# Fitting a minibinder to a bacterial redoxin domain protein

This site on a bacterial redoxin domain protein posed a problem of mixed chemistry. Exposed aliphatic and aromatic side chains lay among charged and hydrogen-bonding groups, spread over helices and loops. Covering nonpolar surface releases water favorably, but any polar group buried along with it needs a new partner.

Target sequence: MAFRKQTPLPAPGTLAPGFRLAALDGGEVTLTELTEHGPVLLAFFKISCPVCQLTMPYLERLHRQGGLRVYGISQNDAEDTREFNRHFGVTFPTLLDSEDSGFPASNAYALSSVPTMFLVSADGTLERVIEGWNRIDMAALGDRAGMILFHAQDNVPAWKAG

Starting minibinder, 89 residues: RRRRLWYKEAGDLRLMALPRKDGSVEVTVIFIDPSEGPFFSYSAMVVISSREEIERFMADLRERFRGSPGEPALRELEERIYEILGIEQ

Folding the sequences together gives this model.
């Protein structure tokens, strides 16, 4: 019996797909430029996604602590993304992978949903792939950054699909 | 500078309305059930493009959130959806 096959997400241990994306603050950024400065967490999101909205405060905690560099990759245009970031207090740098550009990075990364996060090592290989919200994986990102991500009062779900 | 994104938090509801390029509106509704802590227990993201869809969607929301602290904000959401679609309420 044949099932319809879907392109799987890139697996840990494989080379992260490259990109060249506009930055929210202007200019263009490539994956190579990011990894030249060490490991980086890429967080694909769209502003209307409820699970993305859940995830943003915790990505911001990682960014503000500073032990792991975080880059958002928004599927919305610059103006909507900027307003979202302002409202949700997002300060991590954000790149644009919008419909007007044809979603080049989202397509190269074979995304079927957001949020989806990729931890890329300095050599350009994928260290971790996180689909949706997963408490254990988020805690592991905190450990990777040298922090305990969750506070005692955080009551977060074990898992939510994007 | 144009602000297309409408967003409102009211009690137990988070509401968002985003115009799409094709003239429709993308609407996000998040409800945080206090009994489950600060995480949301209901969410929907729908695309609305007609009066019939507005009426059906808003009736469902009003029924679902009857008596909740956020219920009054549904009027503002409905008004914004009509405004985005250019339909007189």
């Amino acid at each position: 019996m044949a099932f319809r096959k879907q392109t799987p997400l890139p697996a840990p241990g494989t080379l992260a797909p490259g990109f060249r994306l506009a930055a929210l603050d202007g200019g263009e950024v490539t994956l190579t430029e990011l990894t030249e400065h060490g490991p980086v967490l890429l967080a694909f999101f769209k502003i209307s996604c409820p699970v993305c909205q859940l995830t943003m405060p915790y990505l911001e905690r990682l960014h503000r602590q500073g032990g792991l560099r975080v880059y958002g990759i928004s599927q919305n245009d610059a103006e909507d993304t900027r307003e979202f970031n302002r409202h949700f207090g997002v300060t991590f740098p954000t790149l644009l992978d919008s419909e007007d550009s044809g979603f080049p990075a989202s397509n190269a990364y074979a995304l079927s949903s957001v949020p989806t996060m990729f931890l890329v090592s300095a050599d350009g290989t994928l260290e971790r792939v996180i689909e949706g919200w997963n408490r254990i994986d988020m805690a592991a990102l905190g450990d990777r950054a040298g922090m305990i991500l969750f506070h005692a009062q955080d009551n977060v779900p074990a898992w939510k699909a994007g | 500078r144009r602000r297309r994104l409408w967003y409102k938090e009211a009690g137990d509801l988070r509401l968002m309305a985003l115009p799409r390029k094709d003239g429709s509106v993308e609407v996000t509704v998040i409800f945080i059930d206090p009994s489950e802590g600060p995480f949301f227990s209901y969410s929907a993201m729908v695309v609305i493009s007609s009066r019939e869809e507005i009426e059906r969607f808003m009736a469902d929301l009003r029924e679902r959130f009857r008596g909740s602290p956020g219920e009054p904000a549904l009027r503002e959401l409905e008004e914004r959806i009509y405004e985005i679609l250019g339909i007189e309420q």

All structures and effects on binding described here were computed, not measured. A script chose the substitutions and made each variant from the running best.

In the starting model, binder L5, Y7, M16 and L18 covered a patch formed by target I47 and the helix from D80 to F88. The binder's third and fourth strands lay against the target segment from K46 to Q53, while a binder loop carrying F39 and F40 reached target V51, L54 and P157.

## 1. R to W at position 14, E to A at position 26

Relative to the starting design, R to W at position 14 with E to A at position 26 seemed to strongly disfavor predicted complex formation. Binder R14 had only grazed target Q53 and F88, whereas E26 had hydrogen-bonded to target S48, which alanine's side chain cannot do. The variant could not be placed reliably, and neither substitution could be singled out.

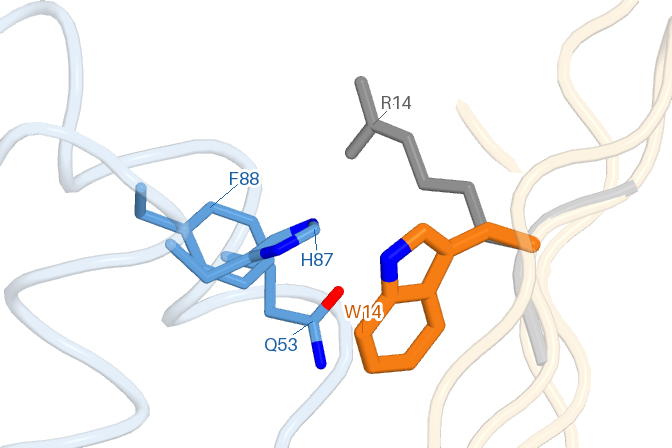
R to W at position 14, with the variant laid onto the earlier pose, showing the old side chain in gray, the new in orange, and target Q53, H87 and F88 in blue. Here and below, any dashes link polar atoms that lie close in one sampled model; a bond that most other predictions lack is treated as absent in the text.

## 2. M to E at position 45

The variant with M to E at position 45 fell far below the running best in predicted binding. Binder M45, on the fourth strand, had rested against target K46 and S48. Glutamate might have been expected to suit these polar neighbors, yet no dependable binding arrangement emerged. The contacts did not explain the result.

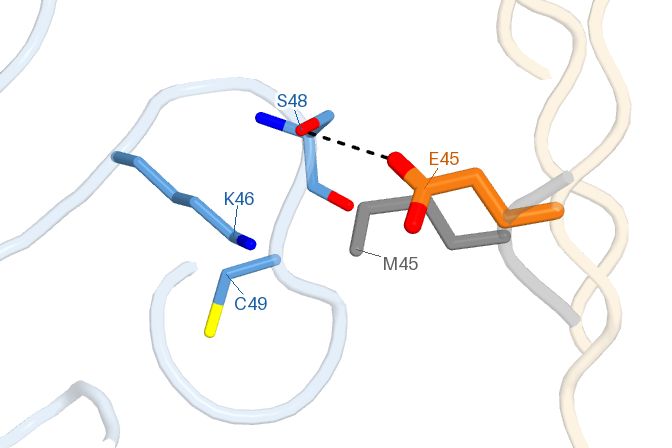
M to E at position 45, beside target K46, S48 and C49.

## 3. R to Y at position 4, T to I at position 28

Following R to Y at position 4 and T to I at position 28, the binder was predicted to bind much less tightly, and its placement became uncertain. Binder R4 had made no steady contact, but T28 had hydrogen-bonded to the backbone of target S48. Loss of the threonine hydroxyl was a plausible cause, though not an isolated one.

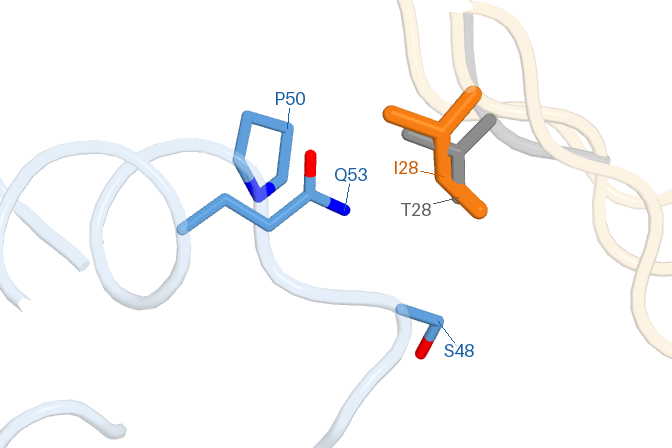
T to I at position 28, near target S48, P50 and Q53.

## 4. P to Q at position 38

As a result of P to Q at position 38, a great deal of predicted affinity was gained. The binder's loop proline had merely brushed target N155. Glutamine hydrogen-bonded to target Y58 and D154, and its backbone paired with that of N155. Nearby, binder F39 gained contact with target W133, and F40 a backbone hydrogen bond to target K160.

Replacing proline frees a backbone NH and relaxes the chain's geometry, which may have helped the whole loop settle. This variant became the running best.

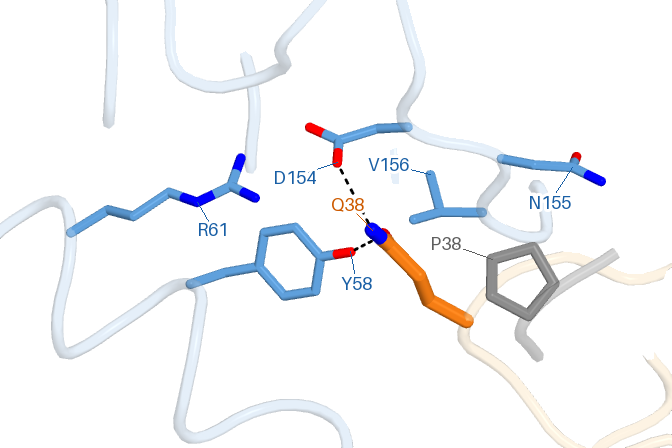
P to Q at position 38, with target Y58, D154 and N155.

## 5. R to N at position 4

Relative to the running best, R to N at position 4 seemed to strongly disfavor complex formation in the model. Binder R4 had by now formed a salt bridge with target D80, whereas the shorter, neutral asparagine scarcely reached target E79. The bridge from binder R3 to target E83 also disappeared, suggesting that positive charge held this loop against the acidic helix.

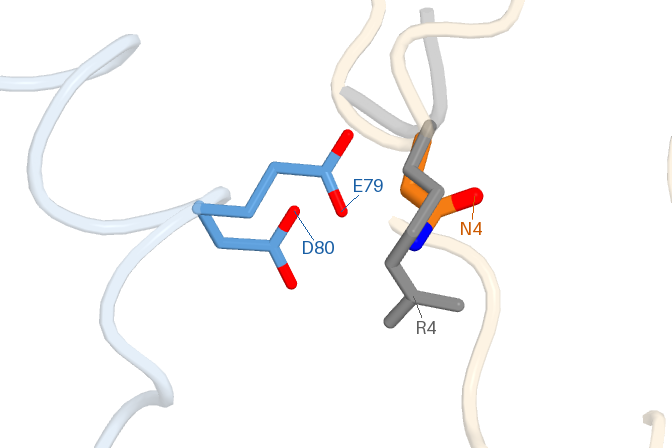
R to N at position 4, near target E79 and D80.

## 6. L to K at position 18, E to Y at position 26

The variant with L to K at position 18 and E to Y at position 26 greatly underperformed the running best in predicted binding. Binder K18 kept leucine's contacts with target I47 and D80 and added a salt bridge to D80. Binder Y26, however, found no steady partner, where glutamate had bonded to target K46 and S48. That loss may have outweighed the new bridge, although lysine could also have carried a cost.

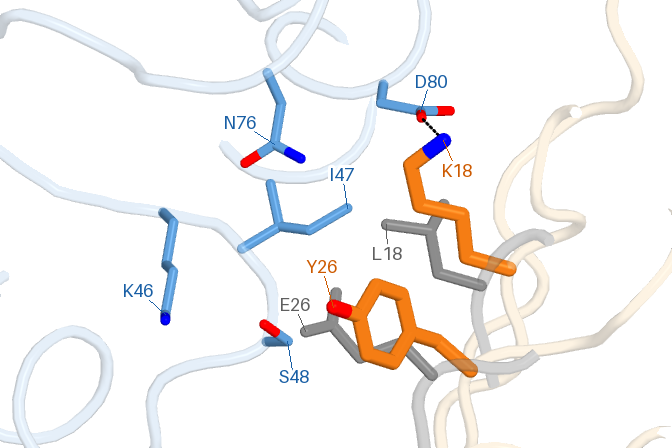
L to K at position 18 and E to Y at position 26, with target K46, I47, S48 and D80.

## 7. F to V at position 40

Following F to V at position 40, the binder was expected to bind far less tightly. Its phenyl ring had covered target P50, V51, L54 and K160, and with valine no reliable complex was obtained. The small, branched side chain probably could not span this mostly nonpolar surface.

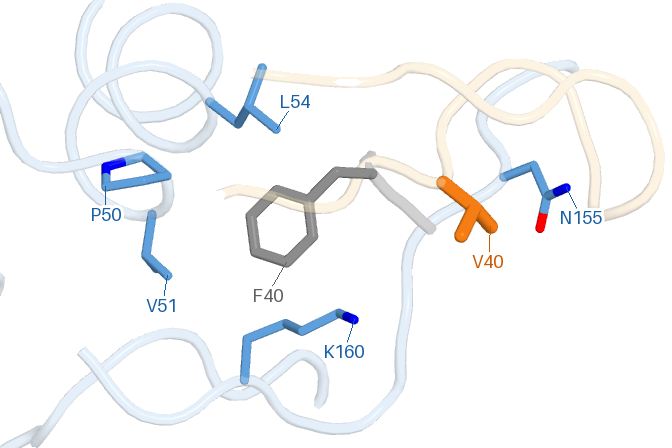
F to V at position 40, with the variant laid onto the earlier pose beside target P50, V51, L54 and K160.

## 8. L to R at position 18, F to I at position 40

With L to R at position 18 and F to I at position 40, much predicted affinity was lost. Binder R18 retained contact with target I47 and added a salt bridge to D80. Binder I40 kept the backbone hydrogen bond to target K160 but packed only against L54. Reduced nonpolar coverage fitted the valine result, though arginine's share remained unknown.

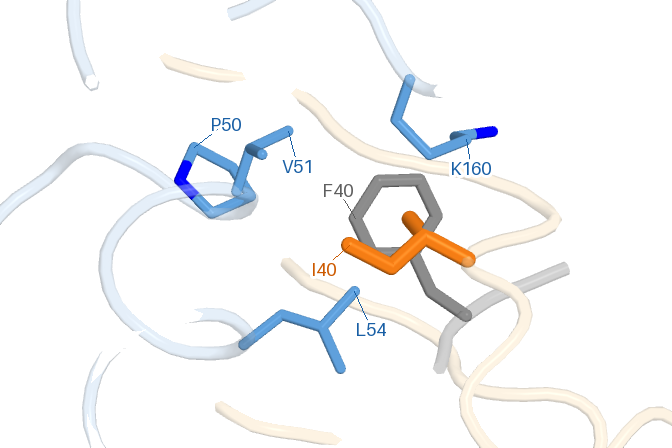
F to I at position 40, with target P50, V51, L54 and K160.

## 9. S to F at position 43

Compared with the running best, S to F at position 43 appeared to disfavor modelled complex formation. Both side chains touched target P50 from the fourth strand, so the ring gained no new partner. Meanwhile, binder Q38 lost its backbone bond to target N155, and F39 left target W133. The added bulk may have displaced the neighboring loop.

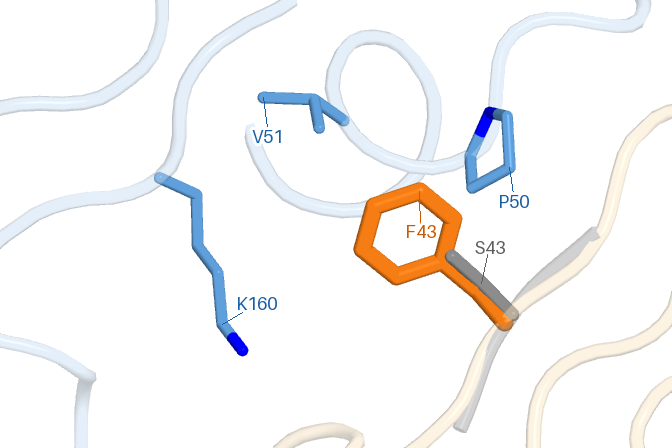
S to F at position 43, near target P50, V51 and K160.

## 10. I to W at position 30

The variant with I to W at position 30 underperformed the running best in predicted binding. On the third strand, tryptophan preserved packing against target P50 and Q53 and added a hydrogen bond to Q53. However, the binder loop lost contacts with target Y58, W133 and N155, suggesting that accommodating the indole cost more than it returned.

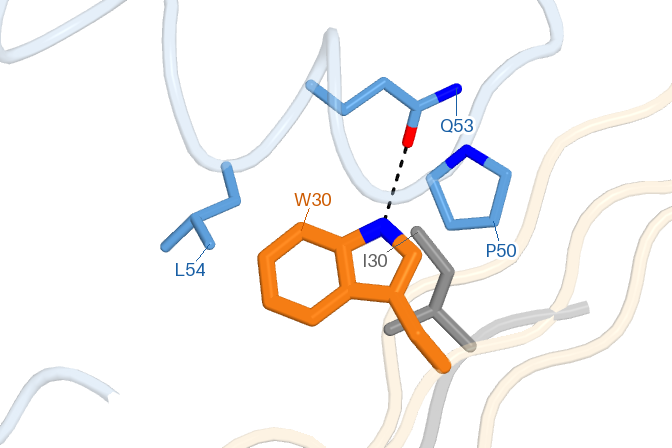
I to W at position 30, with target P50, Q53 and L54.

## 11. T to Y at position 28

After T to Y at position 28, the binder was predicted to hold the target much less tightly. Threonine had hydrogen-bonded to the backbone of target S48 and touched P50. Tyrosine still bonded to S48, but the backbone bond and P50 contact were gone. A hydroxyl held close to the binder strand probably suited this spot better.

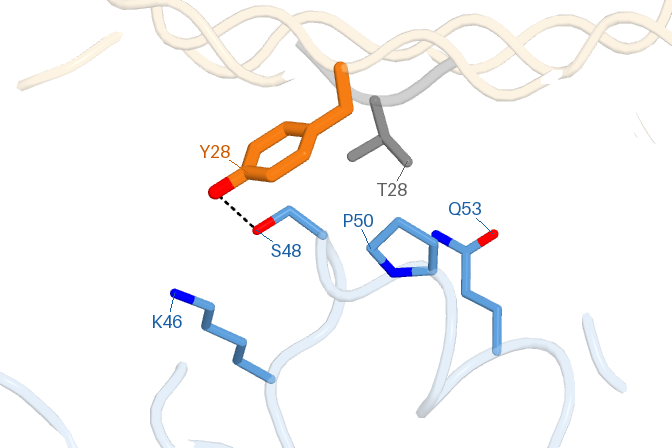
T to Y at position 28, among target K46, S48, P50 and Q53.

## 12. L to P at position 18, M to R at position 45

As a result of L to P at position 18 and M to R at position 45, predicted affinity was lost. Binder P18 kept contact with target I47 but not D80, while binder R45 left target P50 and brought positive charge near K46. Charge repulsion and proline's poor fit in a strand were both plausible causes.

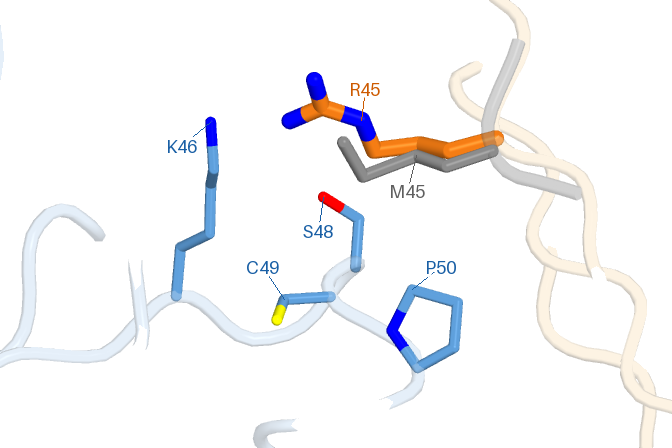
M to R at position 45, beside target K46, S48 and P50.

## 13. F to R at position 40

Relative to the running best, F to R at position 40 seemed to disfavor predicted complex formation. Arginine made no lasting contact, giving up the ring's packing against target P50, V51, L54 and K160. Its charged group was presumably a poor match for this patch, and a new contact between binder R14 and target F88 did not compensate.

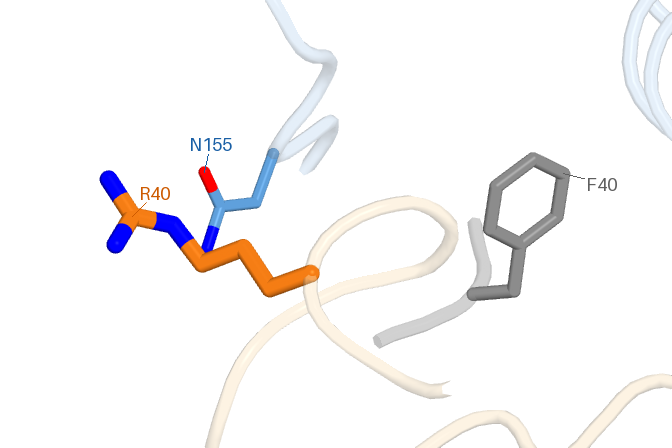
F to R at position 40, with the old binder laid onto the new pose near target N155.

## 14. R to Y at position 3, F to M at position 40

The variant with R to Y at position 3 and F to M at position 40 trailed far behind the running best in predicted binding. The binder adopted a different orientation. Its Y3 traded arginine's salt bridge with target E83 for packing against I47, F84, H87 and F88, and its M40 lay against target K5 instead of the patch around V51. The rearrangement could not be assigned to either substitution alone.

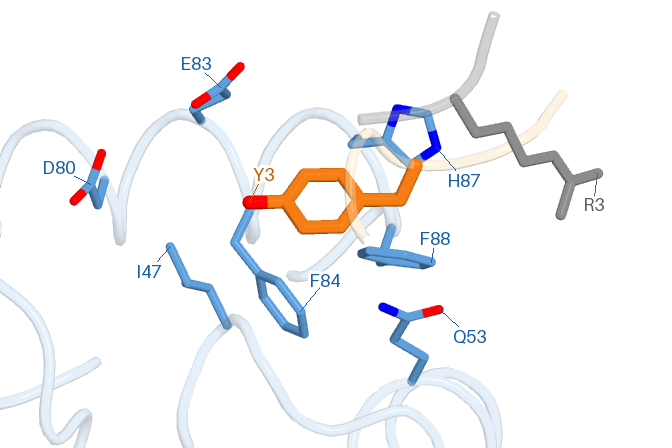
R to Y at position 3, with the old binder laid onto the new pose near target I47, E83, F84, H87 and F88.

## 15. T to W at position 28, F to T at position 39

Following T to W at position 28 and F to T at position 39, far weaker binding was predicted, with no trustworthy placement. The substitutions removed both the hydroxyl facing the backbone of target S48 and the ring that had contacted target L54, W133, P157 and K160. Either loss could have mattered.

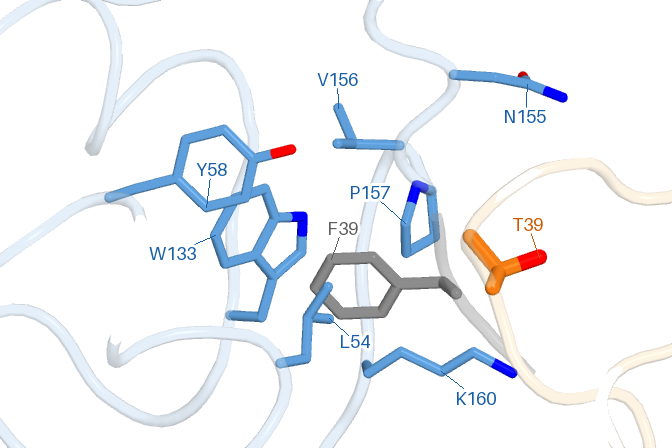
F to T at position 39, with target L54, W133, P157 and K160.

## 16. F to W at position 39, M to E at position 45

As a result of F to W at position 39 and M to E at position 45, predicted affinity was gained. Binder W39 kept phenylalanine's partners and extended to target Y58 and V156. Binder E45 retained packing against target S48 and P50, adding a salt bridge to K46 and a hydrogen bond to S48. These gains apparently outweighed the loss of hydrogen bonds from binder Q38 and F40 to target Y58, N155 and K160.

The same glutamate had fared very poorly in the starting design, so its effect seemed to depend on context, perhaps on binder Q38 or W39. Both substitutions were carried forward in the new running best.

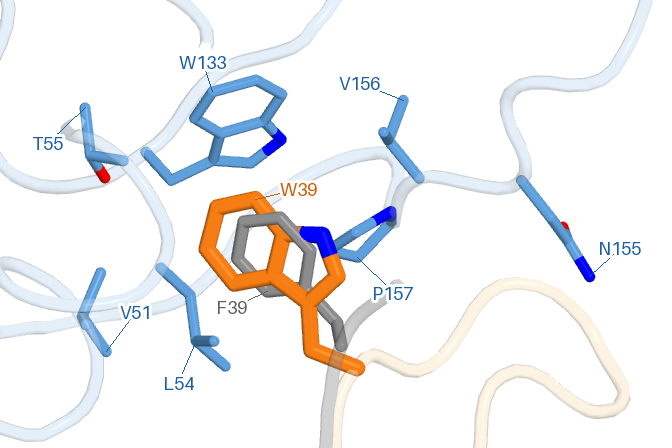
F to W at position 39, among target L54, W133, V156 and P157.

## 17. L to M at position 5, I to L at position 30

Relative to the running best, L to M at position 5 with I to L at position 30 seemed to leave predicted complex formation essentially unaffected. Binder M5 added contact with target I47 and a backbone hydrogen bond to D80, and binder L30 reached target L54. Binder R4 gained a salt bridge to target E79, but R3 lost its bridge to target E83. Gains and losses may have cancelled.

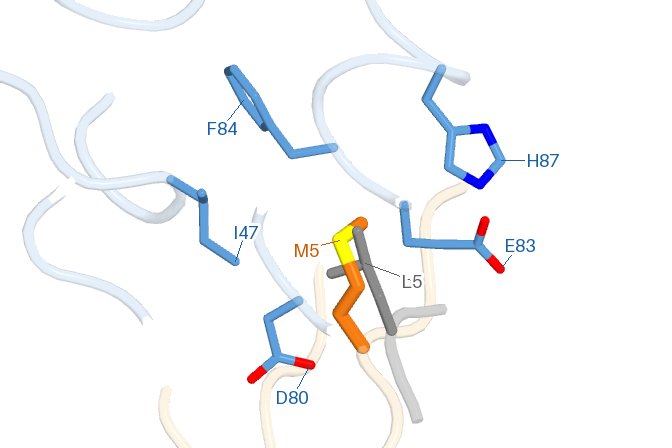
L to M at position 5, with target I47, D80, E83 and F84.

## 18. I to L at position 30

The variant with I to L at position 30 alone roughly paralleled the running best in predicted binding. Leucine kept contact with target P50 and added L54, while binder L5 reached target I47. The similarly sized aliphatic side chains appeared interchangeable, and the substitution was not retained.

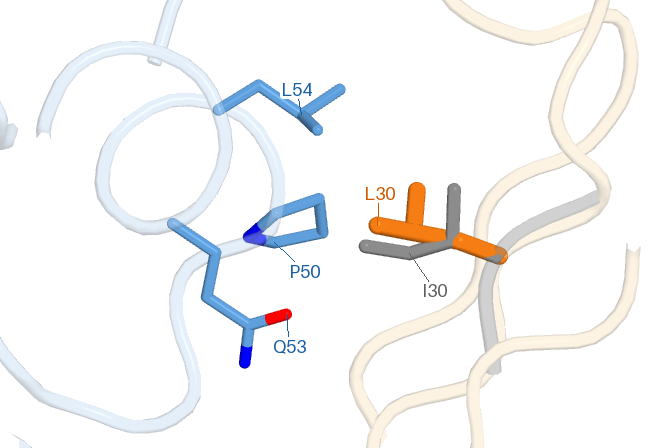
I to L at position 30, near target P50, Q53 and L54.

## What the target wanted from a binder

The best design was variant 16, which combined P to Q at position 38, F to W at position 39 and M to E at position 45. Its interface was modelled with confidence, and its predicted binding far exceeded that of the start.

Final sequence: RRRRLWYKEAGDLRLMALPRKDGSVEVTVIFIDPSEGQWFSYSAEVVISSREEIERFMADLRERFRGSPGEPALRELEERIYEILGIEQ

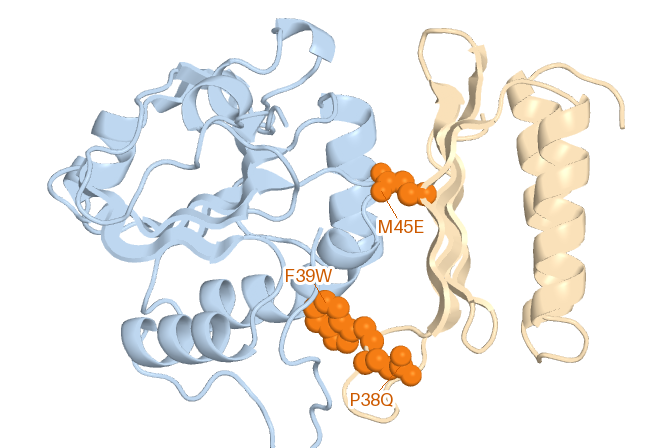
The final complex, with the target in pale blue, the binder in pale orange and side chains differing from the start as orange spheres.

The predictions favored an aromatic binder loop, with W39 spread across target L54, Y58, W133, V156 and P157, F40 over target V51 and L54, and glutamine rather than proline at position 38. Around target K46 and S48, they favored polar partners: binder T28, E26 and, alongside the altered loop, E45. Binder R3 and R4 supplied positive charge for target E83 and D80. Binder L5, Y7, M16 and L18 covered the adjoining patch around target I47, F84 and F88, although their individual contributions were not isolated.

The predictions disfavored smaller or charged replacements for binder F40, loss of the charge at position 4, and bulky aromatics at strand positions 28, 30 and 43, where compact side chains met target P50. An added hydrogen bond or salt bridge was no guarantee of better predicted binding, and had to be weighed against the contacts lost elsewhere.